# Reading substitutions in a nanobody against an ABC transporter protein

The target is an ABC transporter domain-containing protein, possibly a single domain of it. The site spans strands, loops and helices, and mixes many acidic side chains with a few basic and hydrophobic ones.

Target sequence: MLSLREVHKARGQGSQRYSLVIPRLELRAGQQYALVGPSGCGKSTLLDILALVSVPDRVQRFDFATSAGEYDIAELWREGLQKQLADLRSRHLGYVLQTGGLLGYLDVQSNIGLSRKLLGLADDGTVGQLAEQLEIGDQLRKKPAALSVGQRQRVSCARALAHSPQLLLADEPTAALDPLNAGRVMQLLLTQAKKQNACCLIATHDETLARSAGLAVLRIECRRDADGGVTATLGEPN

Starting nanobody: DVQLQASGGGSVQAGGSLRLSCVASQNFSPKSIRGWYRQVPGSQRERVALILGDDPDYAGSVEGRFTISRDNAKNSIYLQMNNLKPEDSAVYYCRAHPRGDYWGQGTQVTVSS

Predicted structure:
Amino acid sequence: MLSLREVHKARGQGSQRYSLVIPRLELRAGQQYALVGPSGCGKSTLLDILALVSVPDRVQRFDFATSAGEYDIAELWREGLQKQLADLRSRHLGYVLQTGGLLGYLDVQSNIGLSRKLLGLADDGTVGQLAEQLEIGDQLRKKPAALSVGQRQRVSCARALAHSPQLLLADEPTAALDPLNAGRVMQLLLTQAKKQNACCLIATHDETLARSAGLAVLRIECRRDADGGVTATLGEPN
Amino acid sequence: DVQLQASGGGSVQAGGSLRLSCVASQNFSPKSIRGWYRQVPGSQRERVALILGDDPDYAGSVEGRFTISRDNAKNSIYLQMNNLKPEDSAVYYCRAHPRGDYWGQGTQVTVSS
Repeated sequence: MLSLREVHKARGQGSQRYSLVIPRLELRAGQQYALVGPSGCGKSTLLDILALVSVPDRVQRFDFATSAGEYDIAELWREGLQKQLADLRSRHLGYVLQTGGLLGYLDVQSNIGLSRKLLGLADDGTVGQLAEQLEIGDQLRKKPAALSVGQRQRVSCARALAHSPQLLLADEPTAALDPLNAGRVMQLLLTQAKKQNACCLIATHDETLARSAGLAVLRIECRRDADGGVTATLGEPN
Repeated sequence: DVQLQASGGGSVQAGGSLRLSCVASQNFSPKSIRGWYRQVPGSQRERVALILGDDPDYAGSVEGRFTISRDNAKNSIYLQMNNLKPEDSAVYYCRAHPRGDYWGQGTQVTVSS
């Protein structure tokens, strides 16, 4: 699914520098992962790189394999192939934002179905089915302002899954929720992603919840370098 | 061993046509064959045409003149090159990318005025 080698992203300079280093990352199709680490450790930076919205500074390998083909992501960035990057994002990626990120002027049904409409997919009842499976089926005509935080997060999950992406990325999808609601949202998201055979990477500070949900754990660790800057490194599996 | 066999190069007058073929060994998925690149001596290898999922992508200098295609049954990609110009002269390489960066041996295209 995804294969990364020596992917680096830095921000700032000198003692204000923050660097993310990904020595190796392998995500397998249909598998479910948790990305854990302290707040500010670069979980969102890593997700933005995988979501094809942040260009890395240095790459030895960044391969994305979909049912449609295999892509050298570093080449797409280097050659300025923005249309192809956007096409990969719209067809194969789903992204759940920490703050929901729903469009306030659209009702729930329109928020969930937006990616399907932009892709020209048939109205085959998928939006309604997802809404039922994520326990928001009675909310379809409401706007985001009328929803609880937990309901907005379930709508955000449904939107990310509506076009059946092969890769689902979630950035702290339960961080604003009480523990019971957080567990329920996590369960609903993972169950639905599993039904679609989507690969999932969920960034969370709640390692206990991630392990209880059966996620394979990937860890980011930070260190202060001799120049005063900070380097965050994704840990090697084994 | 991974093997990509590029063929179809040769000499042609400006305005002529050539068709390049790249056949991958049976160990490749047809979807792992990426496309065509070219190199003039002393320059870096440059993109000519890629097949990205279902969509072809062309460098601006060849758009409208070159057409890339795939034949999954033959595990092959092709580059039809029409209205060739002397600046198209180069060694043309095909590439596959299924977990390693695999290149064909290249085929020389020479376009005379």

All structures and outcomes here are computed by a model, so they are plausible but untested. Numbering is sequential along each chain, not an antibody scheme.

Initially, nanobody R34, R47 and R95 form salt bridges among target D72, E75 and E79, while nanobody L52 rests against target Y71, L76 and Q84. Each design modifies the parent, the best nanobody so far. Residues are the nanobody's unless marked as the target's.

## Design 1: K31→H/R34→P/D57→R/R95→N

Q: What does K31→H/R34→P/D57→R/R95→N do to the starting nanobody?

A: Predicted affinity decreases, so the parent stays. In the parent, K31 and R34 hydrogen-bond to the target backbone, D57 bonds to target Q84, and R34 and R95 both pair with target E75. The variant has no reliable placement. Removing arginines from an acidic surface is a plausible cost, though no substitution is tested alone.

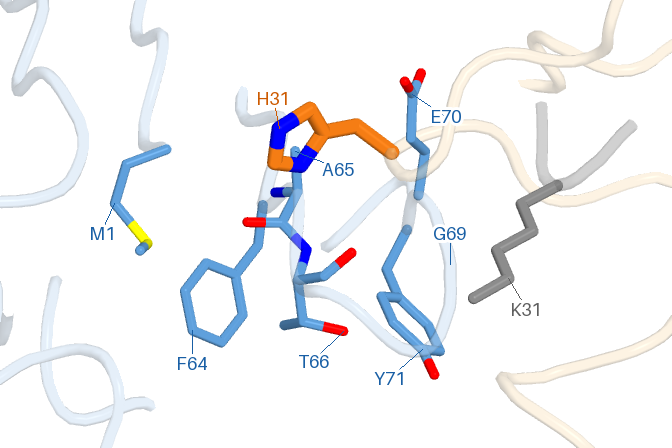
K31→H overlaid on the parent's pose near target G69, E70 and Y71, with the old side chain gray, the new one orange and target residues blue. Only one of the repeated predictions is pictured each time, with dashes for its possible hydrogen bonds; the text counts only contacts that most of the models share.

## Design 2: S29→G/K31→T

Q: How does S29→G/K31→T, in CDR1, fare?

A: It is predicted to be helpful and becomes the parent. K31 bonds to the backbone of target S67, whereas T31 bonds to that of target E70 and nestles against target A68, G69 and Y71. A short, polar side chain seems to suit this stretch, though G29, without lasting contacts, may contribute. The pose also shifts: I33 meets target E75, L76 and L81, while R34 releases target E70 and Y71.

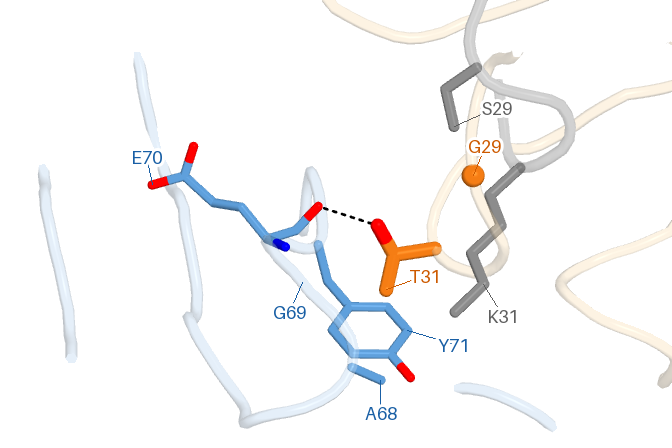
K31→T and S29→G with target A68 through Y71, the old nanobody overlaid on the new pose.

## Design 3: T31→H/L50→V

Q: What follows from T31→H/L50→V?

A: By the model, this design is far less likely to bind, and it is dropped. Its pose is uncertain. Histidine may be too bulky for the niche T31 occupies, and valine may fall short of target E79 and L81, which L50 in CDR2 reaches.

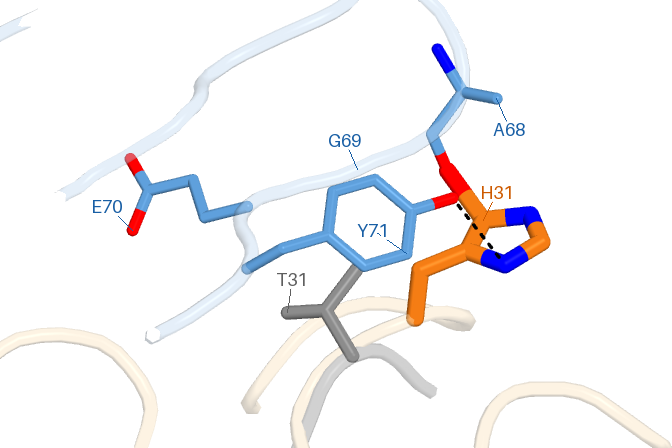
T31→H beside target A68, G69, E70 and Y71.

## Design 4: P30→T/L52→V/G53→L/P56→G

Q: What is the effect of P30→T/L52→V/G53→L/P56→G, mostly in CDR2?

A: Predicted affinity increases, and all four carry forward. V52 keeps leucine's contacts with target Y71 and Q84, T30 grazes target A68 as proline does, and L53 newly brushes target A68 and Y71. G56 and D55 lose contact with target Q84. These contacts do not explain the gain; perhaps removing prolines lets the loops relax.

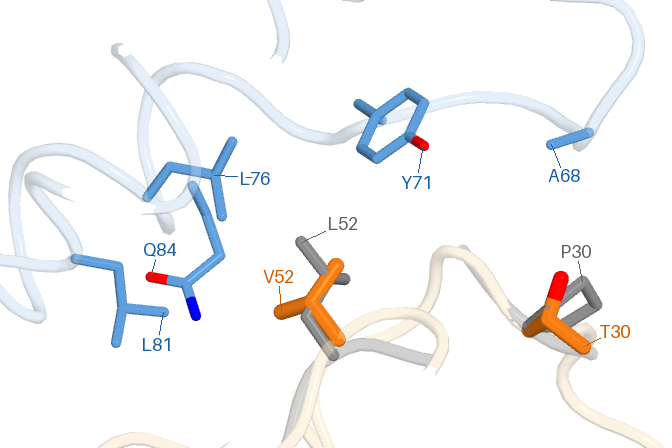
L52→V and P30→T with target A68, Y71, L76, L81 and Q84.

## Design 5: S32→A/P98→R

Q: How does the model judge S32→A/P98→R?

A: It finds the design more likely to bind, making it the parent. Neither position touches the target steadily, before or after, so the effect is probably indirect. Nearby in CDR3, R95 gains a salt bridge to target E75, and H97 leaves target E79 to hydrogen-bond with target D72.

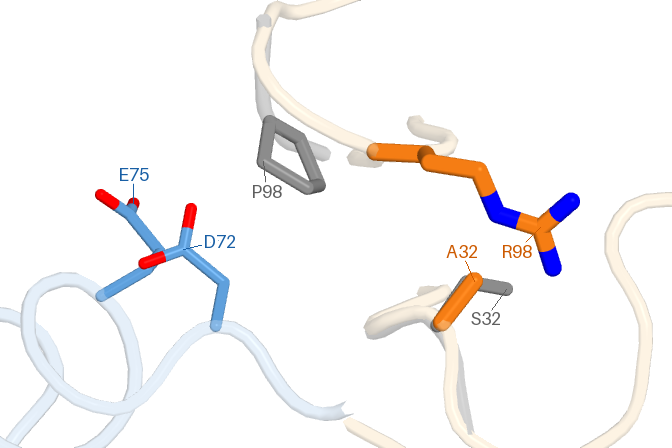
P98→R and S32→A with target D72 and E75.

## Design 6: T31→A/I33→T/L50→R/D55→E

Q: Where does T31→A/I33→T/L50→R/D55→E lead?

A: Predicted affinity decreases sharply, and the parent is kept. No dependable pose emerges. Alanine lacks the hydroxyl of T31, while T33 and R50 put polar groups where the parent meets target L81. E55 lengthens a side chain that, in this parent, pairs with target K83 and again touches target Q84. Any of these could matter.

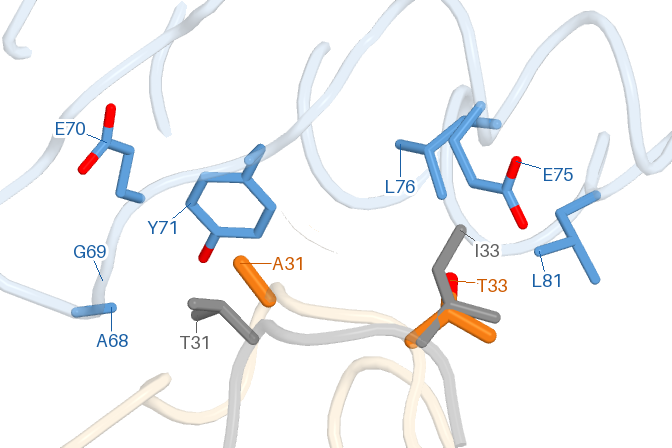
T31→A and I33→T with target A68 through Y71, E75, L76 and L81.

## Design 7: T31→Y/H97→K

Q: What happens with T31→Y/H97→K?

A: The pair is predicted to be very harmful and is set aside. The model cannot place the variant with confidence. Tyrosine may crowd the target backbone at E70, and lysine, despite its complementary charge, may not reproduce the fit of the H97 ring against target D72 and E75.

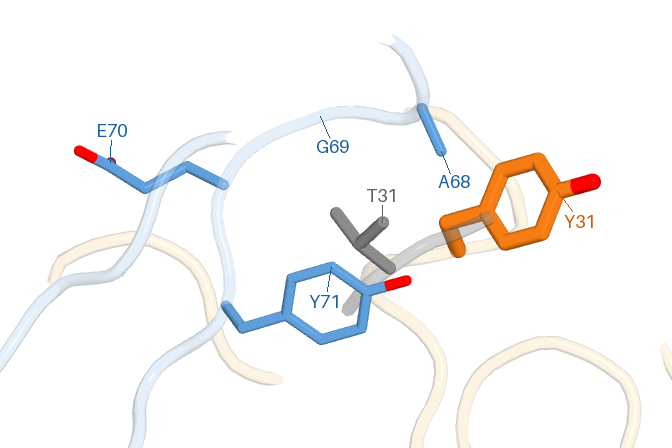
T31→Y overlaid on the parent's pose beside target A68 through Y71.

## Design 8: I33→N/G56→N

Q: How does I33→N/G56→N compare with the parent?

A: Binding is far less likely, by the model, so neither is kept. I33 lies against target E75, L76 and L81, but N33 only skims target E75, and T31 loses its bond to the target backbone. Position 56 grazes target Q84 either way, which suggests that lost hydrophobic packing at 33 is the larger cost.

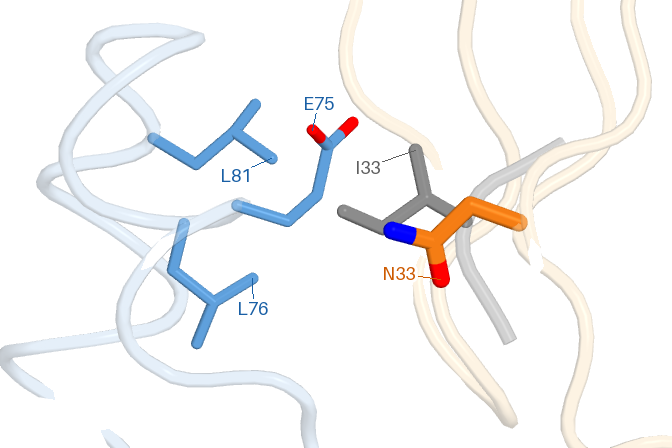
I33→N with target E75, L76 and L81.

## Design 9: L53→F/R99→Q

Q: What comes of L53→F/R99→Q?

A: It is predicted to be harmful, and the parent stands. F53, like leucine, only brushes target A68 and Y71. Q99 replaces salt bridges to target D63 and E70 with hydrogen bonds. That charge pairing seems worth more than relief from repulsion by target R61, though F53 may share responsibility.

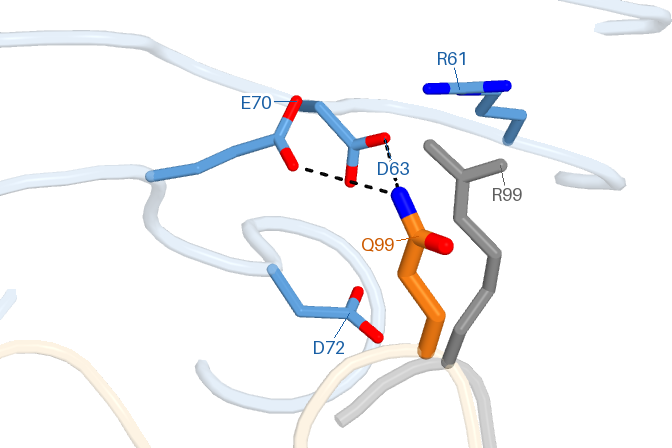
R99→Q with target R61, D63, E70 and D72.

## Design 10: I33→V/D57→N

Q: What does the model make of I33→V/D57→N?

A: It predicts a large decrease in affinity, and the design is discarded. V33 holds none of isoleucine's contacts, while N57 keeps target L81 and adds target Q84. The pose shifts, and T31 loses its hold on target E70 and Y71. Valine is hydrophobic too, so reach may matter at 33, although the charge lost at 57 could also move the nanobody.

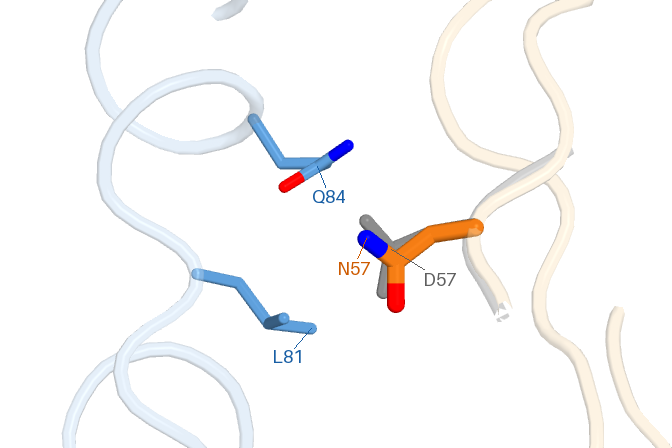
D57→N with target L81 and Q84, the old nanobody overlaid on the new pose.

## Design 11: L50→R/L53→Y

Q: How does L50→R/L53→Y turn out?

A: This design is much less likely to bind, by the model, and goes no further. Its placement is unresolved. Arginine might pair with target E79, but it probably sacrifices leucine's nonpolar fit against target L81. Tyrosine also adds bulk at 53, where the parent makes only glancing contact.

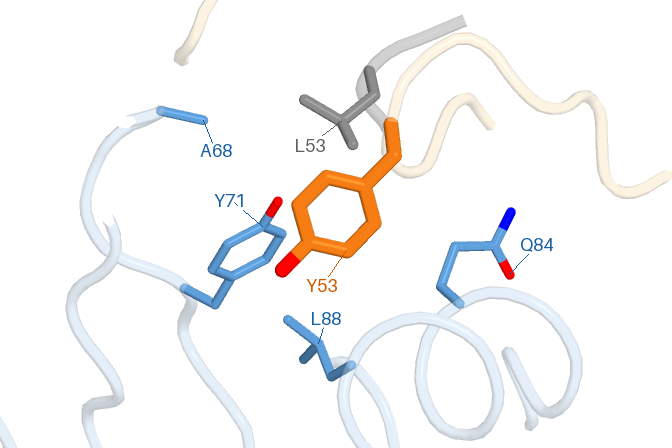
L53→Y overlaid on the parent's pose with target A68, Y71, Q84 and L88.

## Design 12: T30→N/T31→Y/D55→N/R95→L

Q: What results from T30→N/T31→Y/D55→N/R95→L?

A: Predicted affinity decreases steeply, leaving the parent in place. With no trustworthy pose, the parent offers the only clues. Neutral side chains cannot keep the salt bridges from R95 to target E75 and E79, or from D55 to target K83. Tyrosine may again be too large at 31.

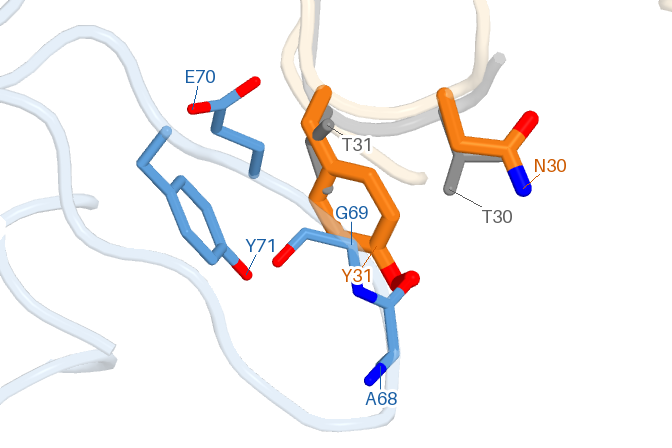
T31→Y and T30→N with target A68 through Y71.

## Design 13: L53→I/D55→Y

Q: How does L53→I/D55→Y affect the nanobody?

A: It is predicted to be harmless but no real help, so the parent stays. I53 settles against target Y71. Y55 gives up the salt bridge to target K83, but lies along target K83, Q84 and D87 and replaces repulsion from target D87 with a hydrogen bond. Gains and losses may cancel.

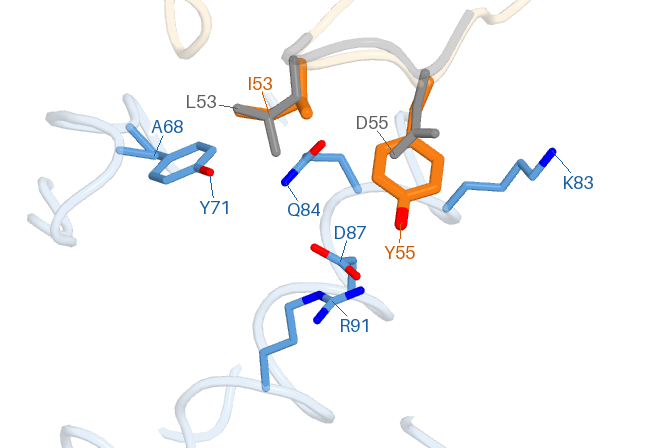
D55→Y and L53→I with target Y71, K83, Q84 and D87.

## Design 14: G56→L/R99→Q

Q: What is predicted for G56→L/R99→Q?

A: The model finds it very harmful, and it is not adopted. No clear pose forms. Q99 again removes the charge facing target D63 and E70. The fall is larger than in design 9, hinting that leucine also strains CDR2 where glycine allows flexibility.

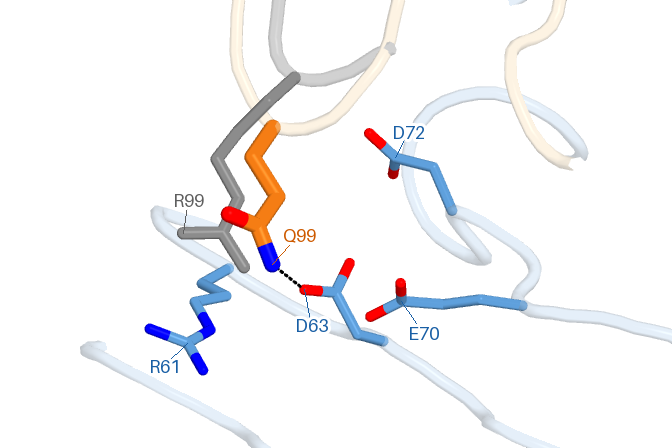
R99→Q beside target R61, D63, E70 and D72.

## What this target wants

Design 5 is the best overall, with a confidently modelled interface and far higher predicted affinity than the start. It carries S29→G/P30→T/K31→T/S32→A/L52→V/G53→L/P56→G/P98→R.

Final nanobody: DVQLQASGGGSVQAGGSLRLSCVASQNFGTTAIRGWYRQVPGSQRERVALIVLDDGDYAGSVEGRFTISRDNAKNSIYLQMNNLKPEDSAVYYCRAHRRGDYWGQGTQVTVSS

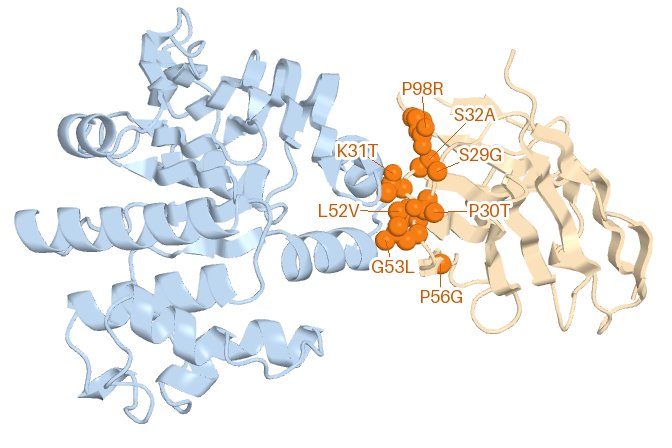
The final complex, with the target pale blue, the nanobody pale orange and side chains that differ from the start as orange spheres.

Because substitutions come in groups, each position's role is inferred. The predictions favor a small hydrogen-bonding side chain, threonine, at 31 against the backbone of target E70. They favor aliphatic I33, L50 and V52 over the patch formed by target Y71, L76 and L81. Around it, R47, R95 and R99 complement target D63, E70, E75 and E79, while Y37 and H97 add hydrogen bonds.

Positions 53 and 55 appear to tolerate some change, and loop residues without steady contacts may still matter. The predictions argue against bulky rings at 31, shorter or polar side chains at 33 and 50, and losing positive charge at 95 or 99.